Designing a nanobody against a DUF5655 domain-containing protein

The target is a DUF5655 domain-containing protein from Deltaproteobacteria.

Target sequence: MFTIDSEYLWLYNHRMRAVSLFGEKRLVTNRNEKDFAVVEIKIWKVPKSEYYQEGRKFSLFLVYLGEVVIGIDNHKPKGPHLHLGNKKVPYDFKDEETLLVDFWDLVRKAGFEP

Starting nanobody, numbered sequentially along its chain: QVQLQESGGGLVQSGGSLRLSCAASRNISDFFAMGWYRQAPGNQRELVASISFIGITNYVDSVKGRFTISRDIAENTVYLQMNSLNPEDTAVYYCKGWDIEGPGGYDYWGKGTQVTVSS

Here is the predicted structure of the unmutated complex.
């Protein structure tokens, strides 16, 4: 079966052995519950390579009003990076636990409660 | 070096209103978030209100419905409109900016402005 998830499609087309380590999709709100956003998290273990030196493929997004407003991903060719609206900066990946802590901290700072 | 300068504090009677301003020395759209804290004598500094770079606001329960945080990007200024003030709101109010441009991020604080609410 062919998936329209571009991340999964890329892995499949490159014939990589990938194991899902974590996946979550849920609604988050601010304290007064008047603003809503969607969190989507996907973390895969993949063979280490020139393109995935971390041995991981991941995407963590906060989507508000149809826009990705916060993200951490390691899509090729740039390696791990952080999205803050239109701003992109390198992200220092250590492990998936730290990645999740960092992402949820950013979600809170954007004004949403986990 | 970022500078934050608060103004608009003063003495006001219970039930009155004040508007605090926090002028930034650089473009406030570059901050991840900005907020107002307050500290009364003998107490810890506490968050009052915050506004994120995407405009999401949050308030401590004791000020909901009375205080409104806002920003004017063109003026590089964050505001706190304080209505229905009571003596428990008496404190030094501080502006804070969260900048994550560097490793670990940086917090910037203003010097504070005194708000005193008389009964």
């Amino acid at each position: 079966m062919f998936t329209i998830d571009s991340e999964y499609l890329w892995l499949y087309n490159h014939r990589m052995r990938a194991v899902s380590l974590f996946g979550e999709k849920r609604l988050v709100t601010n304290r007064n519950e008047k603003d809503f956003a969607v969190v989507e998290i996907k973390i895969w273990k993949v063979p280490k390579s020139e393109y995935y030196q971390e041995g991981r493929k991941f995407s963590l997004f906060l989507v508000y009003l149809g826009e990705v407003v916060i993200g951490i991903d390691n899509h090729k060719p740039k390696g791990p990076h952080l999205h803050l609206g239109n701003k992109k900066v390198p992200y220092d990946f250590k492990d998936e636990e730290t990645l999740l802590v960092d992402f949820w901290d950013l979600v809170r700072k954007a004004g949403f409660e986990p | 070096q970022v500078q934050l300068q608060e103004s608009g504090g003063g003495l006001v009677q219970s039930g009155g209103s004040l508007r605090l301003s926090c002028a930034a020395s650089r473009n406030i759209s570059d901050f991840f978030a900005m907020g107002w804290y307050r500290q009364a004598p003998g107490n810890q500094r506490e968050l009052v209100a915050s506004i994120s770079f995407i405009g999401i606001t949050n308030y401590v329960d004791s000020v909901k419905g009375r205080f409104t945080i806002s920003r004017d990007i063109a003026e590089n200024t964050v505001y706190l409109q304080m209505n229905s003030l009571n003596p428990e709101d008496t404190a030094v109010y501080y502006c804070k900016g969260w900048d994550i441009e560097g490793p670990g991020g940086y917090d910037y604080w203003g010097k504070g402005t005194q708000v005193t609410v008389s009964s």

Every structure and outcome here is computed from models of the complex, and none is measured.

The binder's Phe32, in CDR1, rests against target Ile70, Leu84, Leu106, Lys109 and Ala110. What does adding a hydroxyl with p.Phe32Tyr do?

Prediction: The design comes out behind, with no reliable binding pose. In this setting, the largely nonpolar patch may accommodate a hydroxyl poorly.

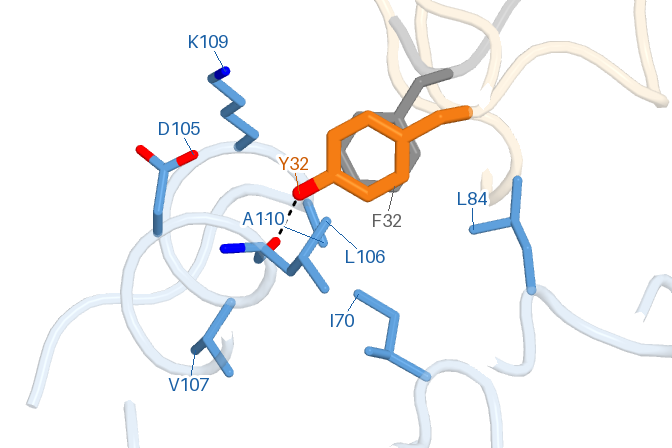
The change p.Phe32Tyr near target Ile70, Leu84 and Leu106, with the old side chain gray, the new one orange and target residues blue. Each close-up shows one of several predicted models, with close polar atoms joined by dashes; the text goes by what most predictions agree on, which may be fewer bonds.

What if p.Phe32Tyr comes with p.Asp30Thr and p.Thr57Trp? Binder Asp30 has no steady contact, while Thr57, in CDR2, hydrogen-bonds through its backbone to target Asn30.

Prediction: This too is inferior by the score, and its placement is uncertain. The companions fail to rescue the tyrosine.

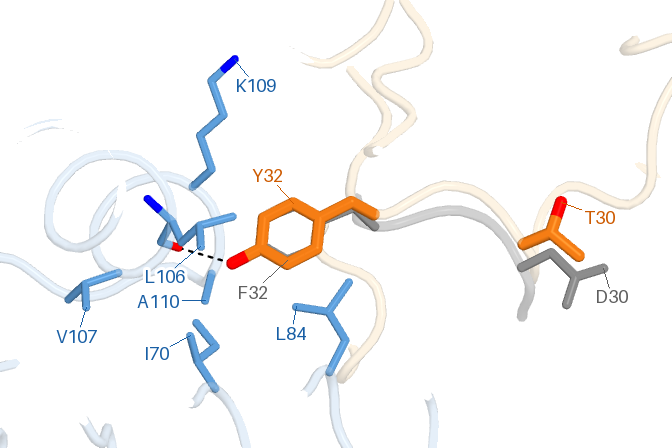
The changes p.Phe32Tyr and p.Asp30Thr, with target Leu84, Leu106 and Ala110.

In CDR2, Ser52 touches target Ala110 and hydrogen-bonds to its backbone, while Asn58 lies against target Arg31 and bonds to the backbones of Arg31 and Gly111. How do p.Ser52Leu and p.Asn58Ile fare?

Prediction: They come out behind, without a dependable pose. Neither new side chain can form hydrogen bonds, a plausible cause, though their effects cannot be separated.

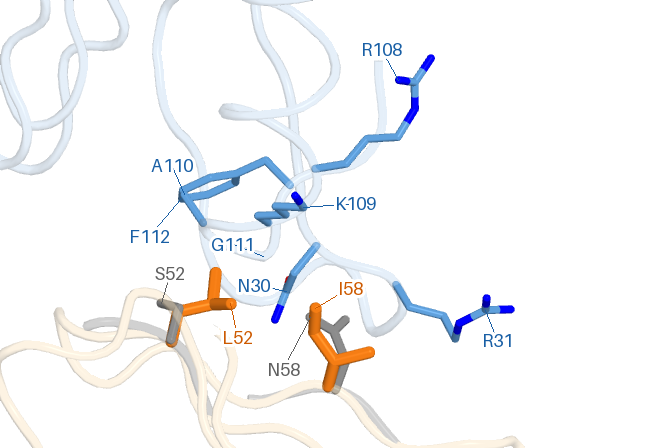
The changes p.Ser52Leu and p.Asn58Ile, laid onto the parent's pose near target Arg31, Ala110 and Gly111.

What happens when p.Phe32Met puts a flexible chain where the ring meets the patch around target Leu84 and Leu106?

Prediction: The design comes out ahead and becomes the parent. Met32 keeps target Leu84, Leu106 and Lys109, binder Phe53 now reaches Ala110, and the backbone of binder Tyr59 bonds to target Arg31 and Asn32. Methionine may let CDR2 settle more closely.

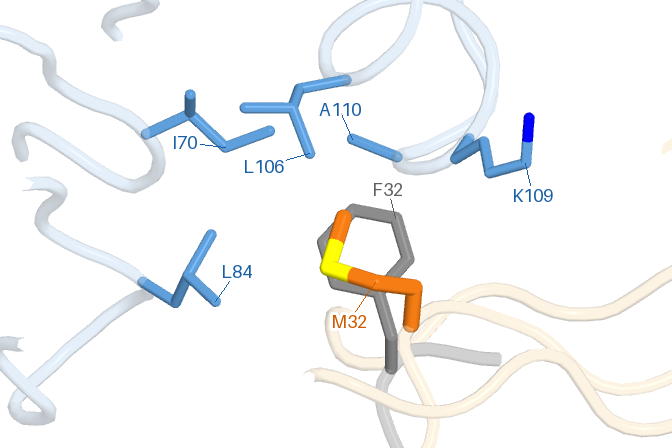
The change p.Phe32Met, with target Leu84, Leu106 and Lys109.

Binder Thr57 has its backbone bond to target Asn30. What does p.Thr57Trp do alone on this parent?

Prediction: It falls far behind, and no trustworthy pose emerges. The large indole may not fit with the loops arranged as they are here.

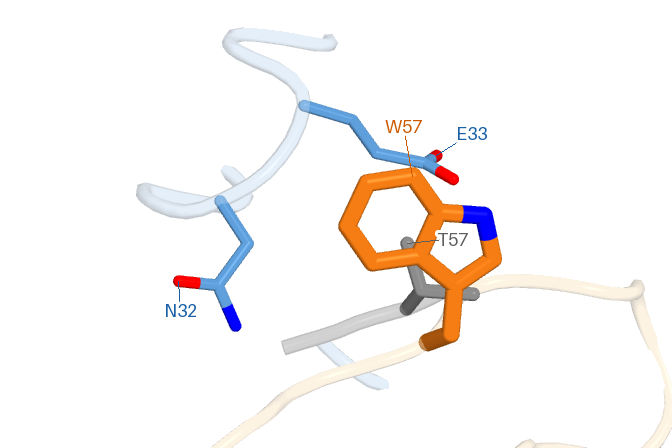
The change p.Thr57Trp, with target Asn32 and Glu33.

Binder Asp30 now grazes target Lys87. Does removing its charge with p.Asp30Thr matter?

Prediction: The design is about level, so the parent stays. Thr30 has no steady contact, and binder Tyr59 loses its bond to target Asn32. The aspartate apparently contributes little.

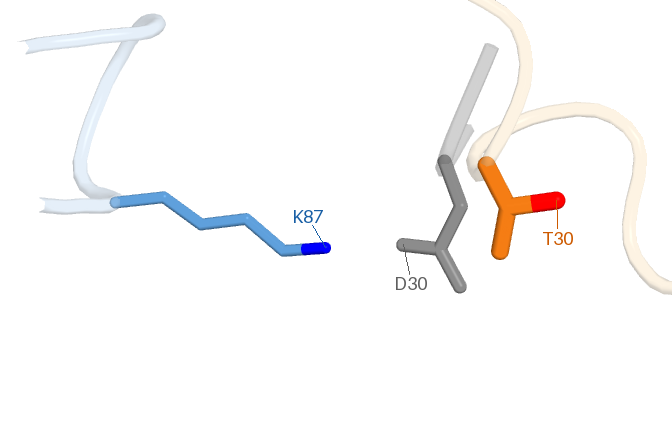
The change p.Asp30Thr, with target Lys87.

The binder's Phe53 sits against target Ile70 and Ala110. What follows from p.Phe53Arg?

Prediction: The result is far inferior by the score, with no convincing pose. A charged group is probably costly among these nonpolar side chains.

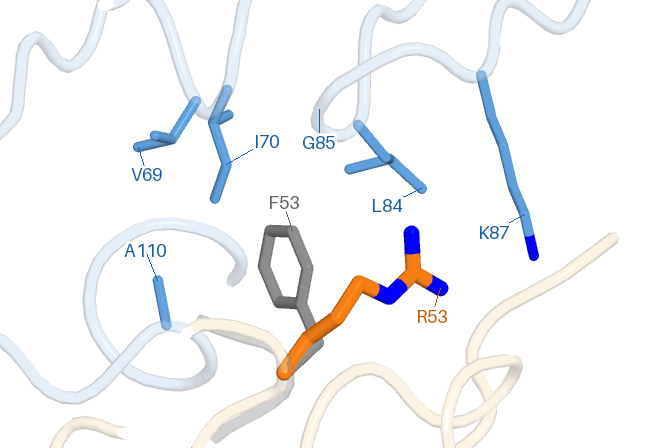
The change p.Phe53Arg, laid onto the parent's pose near target Val69, Ile70 and Ala110.

In CDR3, Pro103 leans on target Asp102 and Leu106. How does p.Pro103Val compare?

Prediction: It roughly ties with the parent and is not kept. Valine, similar in size, touches the same residues, suggesting that the proline ring is dispensable.

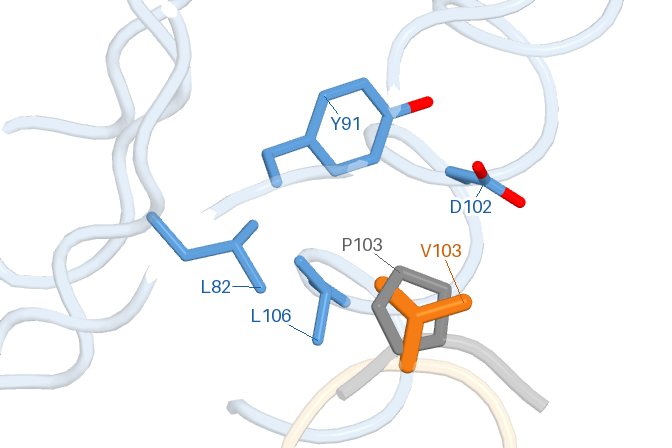
The change p.Pro103Val, with target Asp102 and Leu106.

Binder Ser29 has no steady partner, Asp30 brushes target Lys87, and Gly102 just reaches target Leu82. What comes of combining p.Ser29Asp, p.Asp30His and p.Gly102Leu?

Prediction: The design comes out behind. Asp29 finds no partner, His30 still brushes Lys87, and Leu102 meets target Tyr91, but binder Tyr59 loses its bonds to target Arg31 and Asn32. The new contact may come at the price of shifting the binder, though no single change can be blamed.

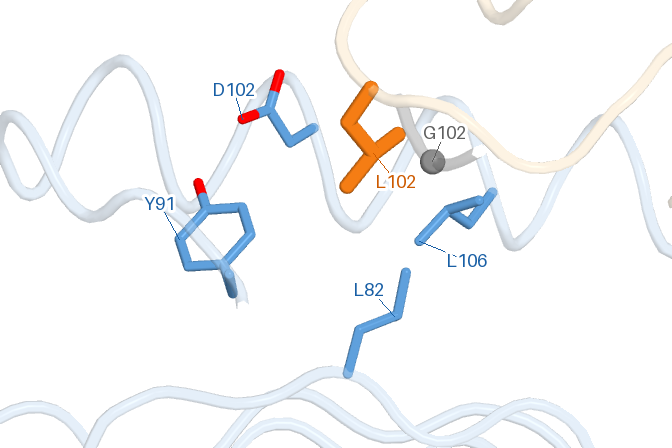
The change p.Gly102Leu, with target Leu82 and Tyr91.

Binder Ser52 hydrogen-bonds to the backbone of target Ala110. What about p.Ser52Thr, which keeps the hydroxyl and adds a methyl?

Prediction: It lands far behind, with its pose unresolved. Together with the earlier leucine, this suggests very little room beside Ala110.

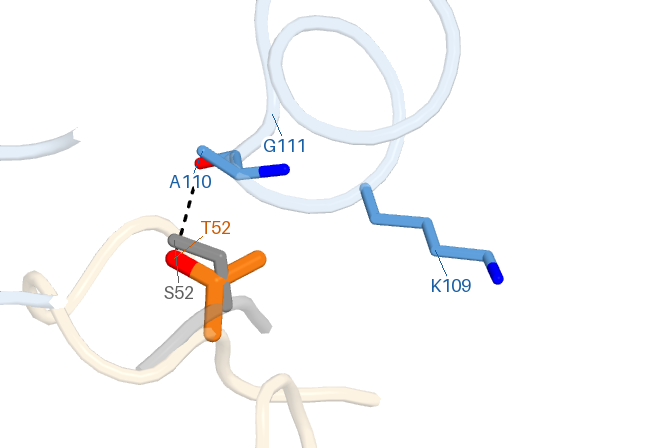
The change p.Ser52Thr, with target Lys109, Ala110 and Gly111.

Binder Met32 contacts target Leu84, Leu106 and Lys109, Asn58 bonds to the backbones of Arg31 and Gly111, and Gly102 skims Leu82. Where do p.Met32Phe, p.Asn58Asp and p.Gly102Ser lead?

Prediction: This design is far inferior by the score and cannot be placed reliably. It undoes the methionine gain, and aspartate cannot donate hydrogen bonds as asparagine does; either may contribute.

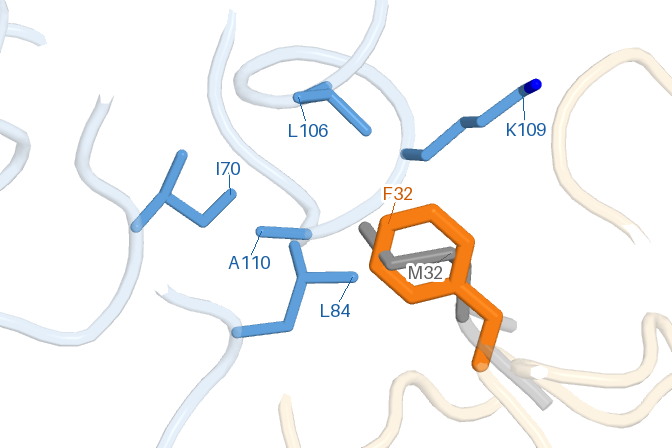
The change p.Met32Phe, with target Ile70, Leu84 and Leu106.

Binder Ser52 bonds to target Ala110, Ile56 nestles among Asn30, Asp35, Tyr64, Gly111 and Phe112, and the Tyr59 backbone bonds to Arg31 and Asn32. What is the effect of p.Ser52Tyr, p.Ile56Thr and p.Tyr59Phe?

Prediction: The design trails far behind, lacking a credible pose. Crowding at position 52 would fit the earlier results, although lost nonpolar surface at 56 could also matter.

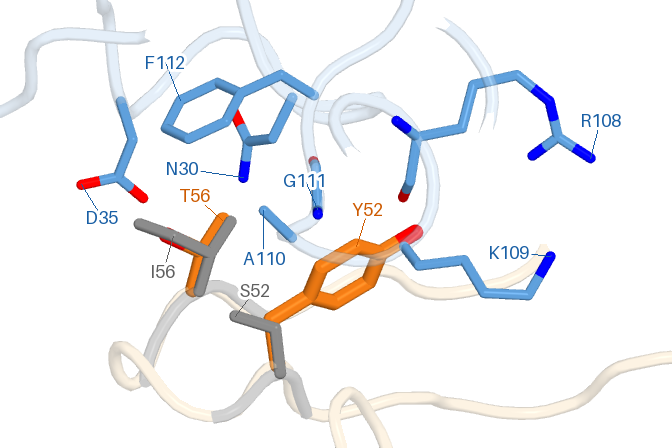
The changes p.Ile56Thr and p.Ser52Tyr, laid onto the parent's pose near target Asn30, Ala110 and Phe112.

Binder Met32 lies on target Leu84, Leu106 and Lys109, and neighboring Ala33 only grazes Lys109. How do p.Met32Tyr and p.Ala33Leu do together?

Prediction: They finish about even with the parent, which stays. Tyr32 contacts Leu84 and Lys87, and Leu33 rests on Lys109. Binder Phe53 loses target Ile70, and Tyr59 loses its backbone bonds, so gains and losses may cancel.

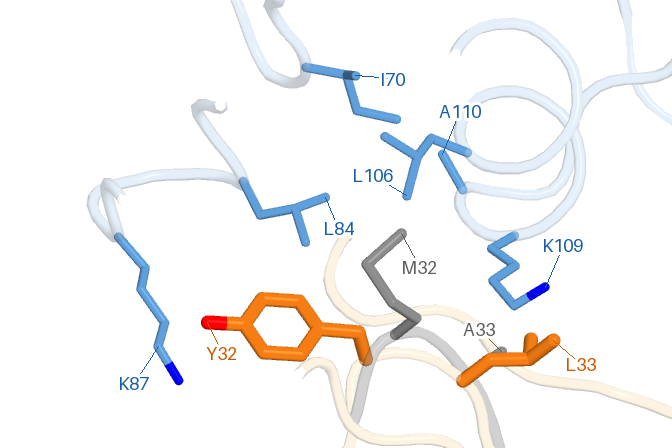
The changes p.Met32Tyr and p.Ala33Leu, with target Leu84, Lys87 and Lys109.

Suppose p.Met32Tyr and p.Ala33Leu are joined by p.Thr57Trp, replacing the threonine whose backbone bonds to target Asn30. What then?

Prediction: The design comes out ahead, and all three changes carry forward. Tyr32 covers target Leu84, Leu106, Lys109 and Ala110 and bonds to the Leu106 backbone, while Leu33 only skims Lys109. Trp57 lies against target Asn32 and hydrogen-bonds with it. Binder Asp99 gains a salt bridge to target Lys87, and Phe53 moves from Ile70 and Ala110 to Val69.

Only the tryptophan separates this design from the previous one, yet alone it did badly. The changes seem to depend on one another, perhaps through a shifted pose that gives the indole room and the tyrosine hydroxyl a partner.

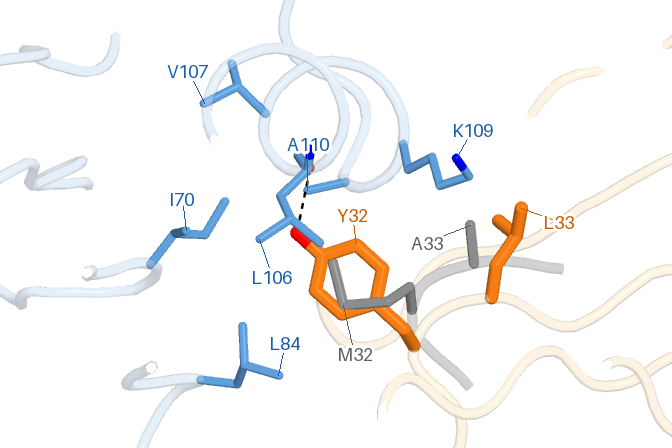
The changes p.Met32Tyr and p.Ala33Leu, with target Leu84, Leu106 and Lys109.

In this parent, binder Pro103 has no steady target contact. What does p.Pro103Gly bring?

Prediction: It is superior by the score and is kept. Glycine makes no steady contact either, and binder Ile100 loses target Leu106, so the contacts do not explain the gain.

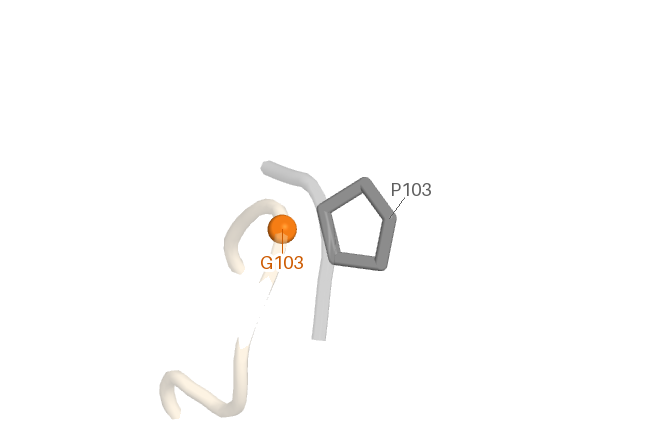
The change p.Pro103Gly, with no target residue near enough to be drawn.

Binder Tyr32 bonds to the target's Leu106 backbone, Ile56 touches Asn30, Ala110, Gly111 and Phe112, and Trp57 holds Asn32. How do p.Tyr32Phe, p.Ile56Asn and p.Trp57Thr compare?

Prediction: They come out behind. Phe32 covers the patch but lacks the hydrogen bond, and Thr57 bonds to target Asn32 without lying against it. Asn56 bonds to target Asn30, Ala110 and Gly111 but leaves Phe112, and binder Asn58 no longer rests on Arg31. The new polar contacts apparently do not repay these combined losses.

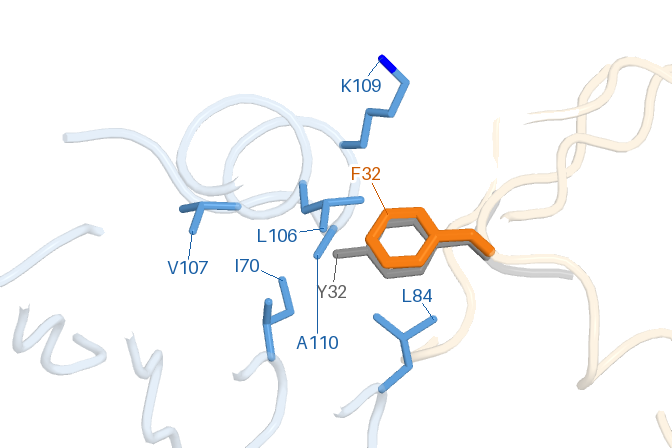
The change p.Tyr32Phe, with target Ile70, Leu106 and Ala110.

In CDR3, Trp98 presses on target Leu106 and Lys109, while Glu101 now only brushes Lys87. What results from p.Trp98Leu with p.Glu101Gln?

Prediction: The pair comes out ahead and is kept. Leu98 retains Lys109, Gln101 grazes target Val89, and binder Ile100 loses target Leu82. Nothing in these contacts accounts for the improvement, and neither change is isolated.

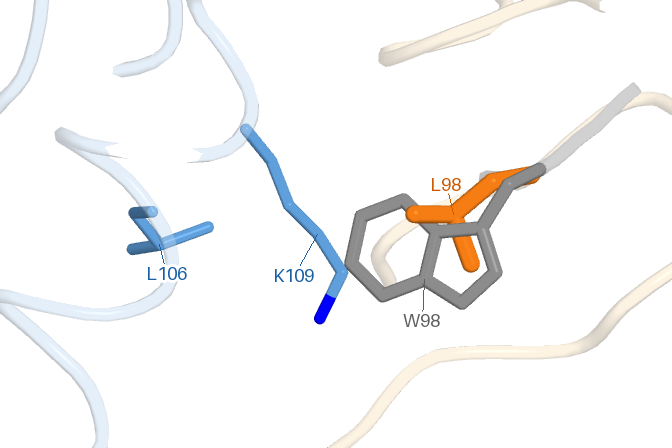
The change p.Trp98Leu, with target Leu106 and Lys109.

That design is the best overall, far ahead of the start in the prediction and with a confidently modelled interface. It carries p.Phe32Tyr, p.Ala33Leu, p.Thr57Trp, p.Trp98Leu, p.Glu101Gln and p.Pro103Gly.

Final sequence: QVQLQESGGGLVQSGGSLRLSCAASRNISDFYLMGWYRQAPGNQRELVASISFIGIWNYVDSVKGRFTISRDIAENTVYLQMNSLNPEDTAVYYCKGLDIQGGGGYDYWGKGTQVTVSS

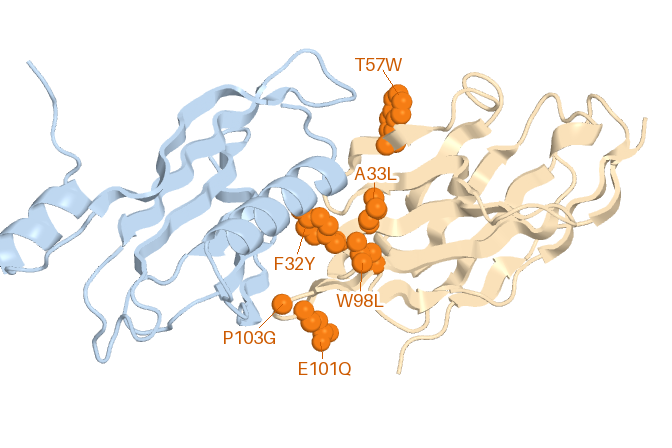
The final complex, with the target pale blue, the binder pale orange and side chains that differ from the start as orange spheres.

So what does this target want from a binder? The predictions favor nonpolar cover for target Val69, Leu84, Leu106, Ala110 and Phe112, supplied by binder residue 32, Phe53, Ile54, Ile56 and Ile100. Position 32 takes methionine or, in the company of Leu33 and Trp57, a tyrosine that bonds to the Leu106 backbone. Around this core, the models favor a small serine at binder position 52 against target Ala110, Trp57 against Asn32, Asn58 beside Arg31, and Asp99 paired with Lys87. Elsewhere in CDR3, they prefer Gly103 and the pairing of Leu98 with Gln101, for unclear reasons.

The predictions disfavor anything larger than serine at binder position 52, arginine at 53, and Tyr32 or Trp57 introduced alone. Designs that make position 56 polar or replace Asn58 also fall behind, although those changes only ever appear alongside others.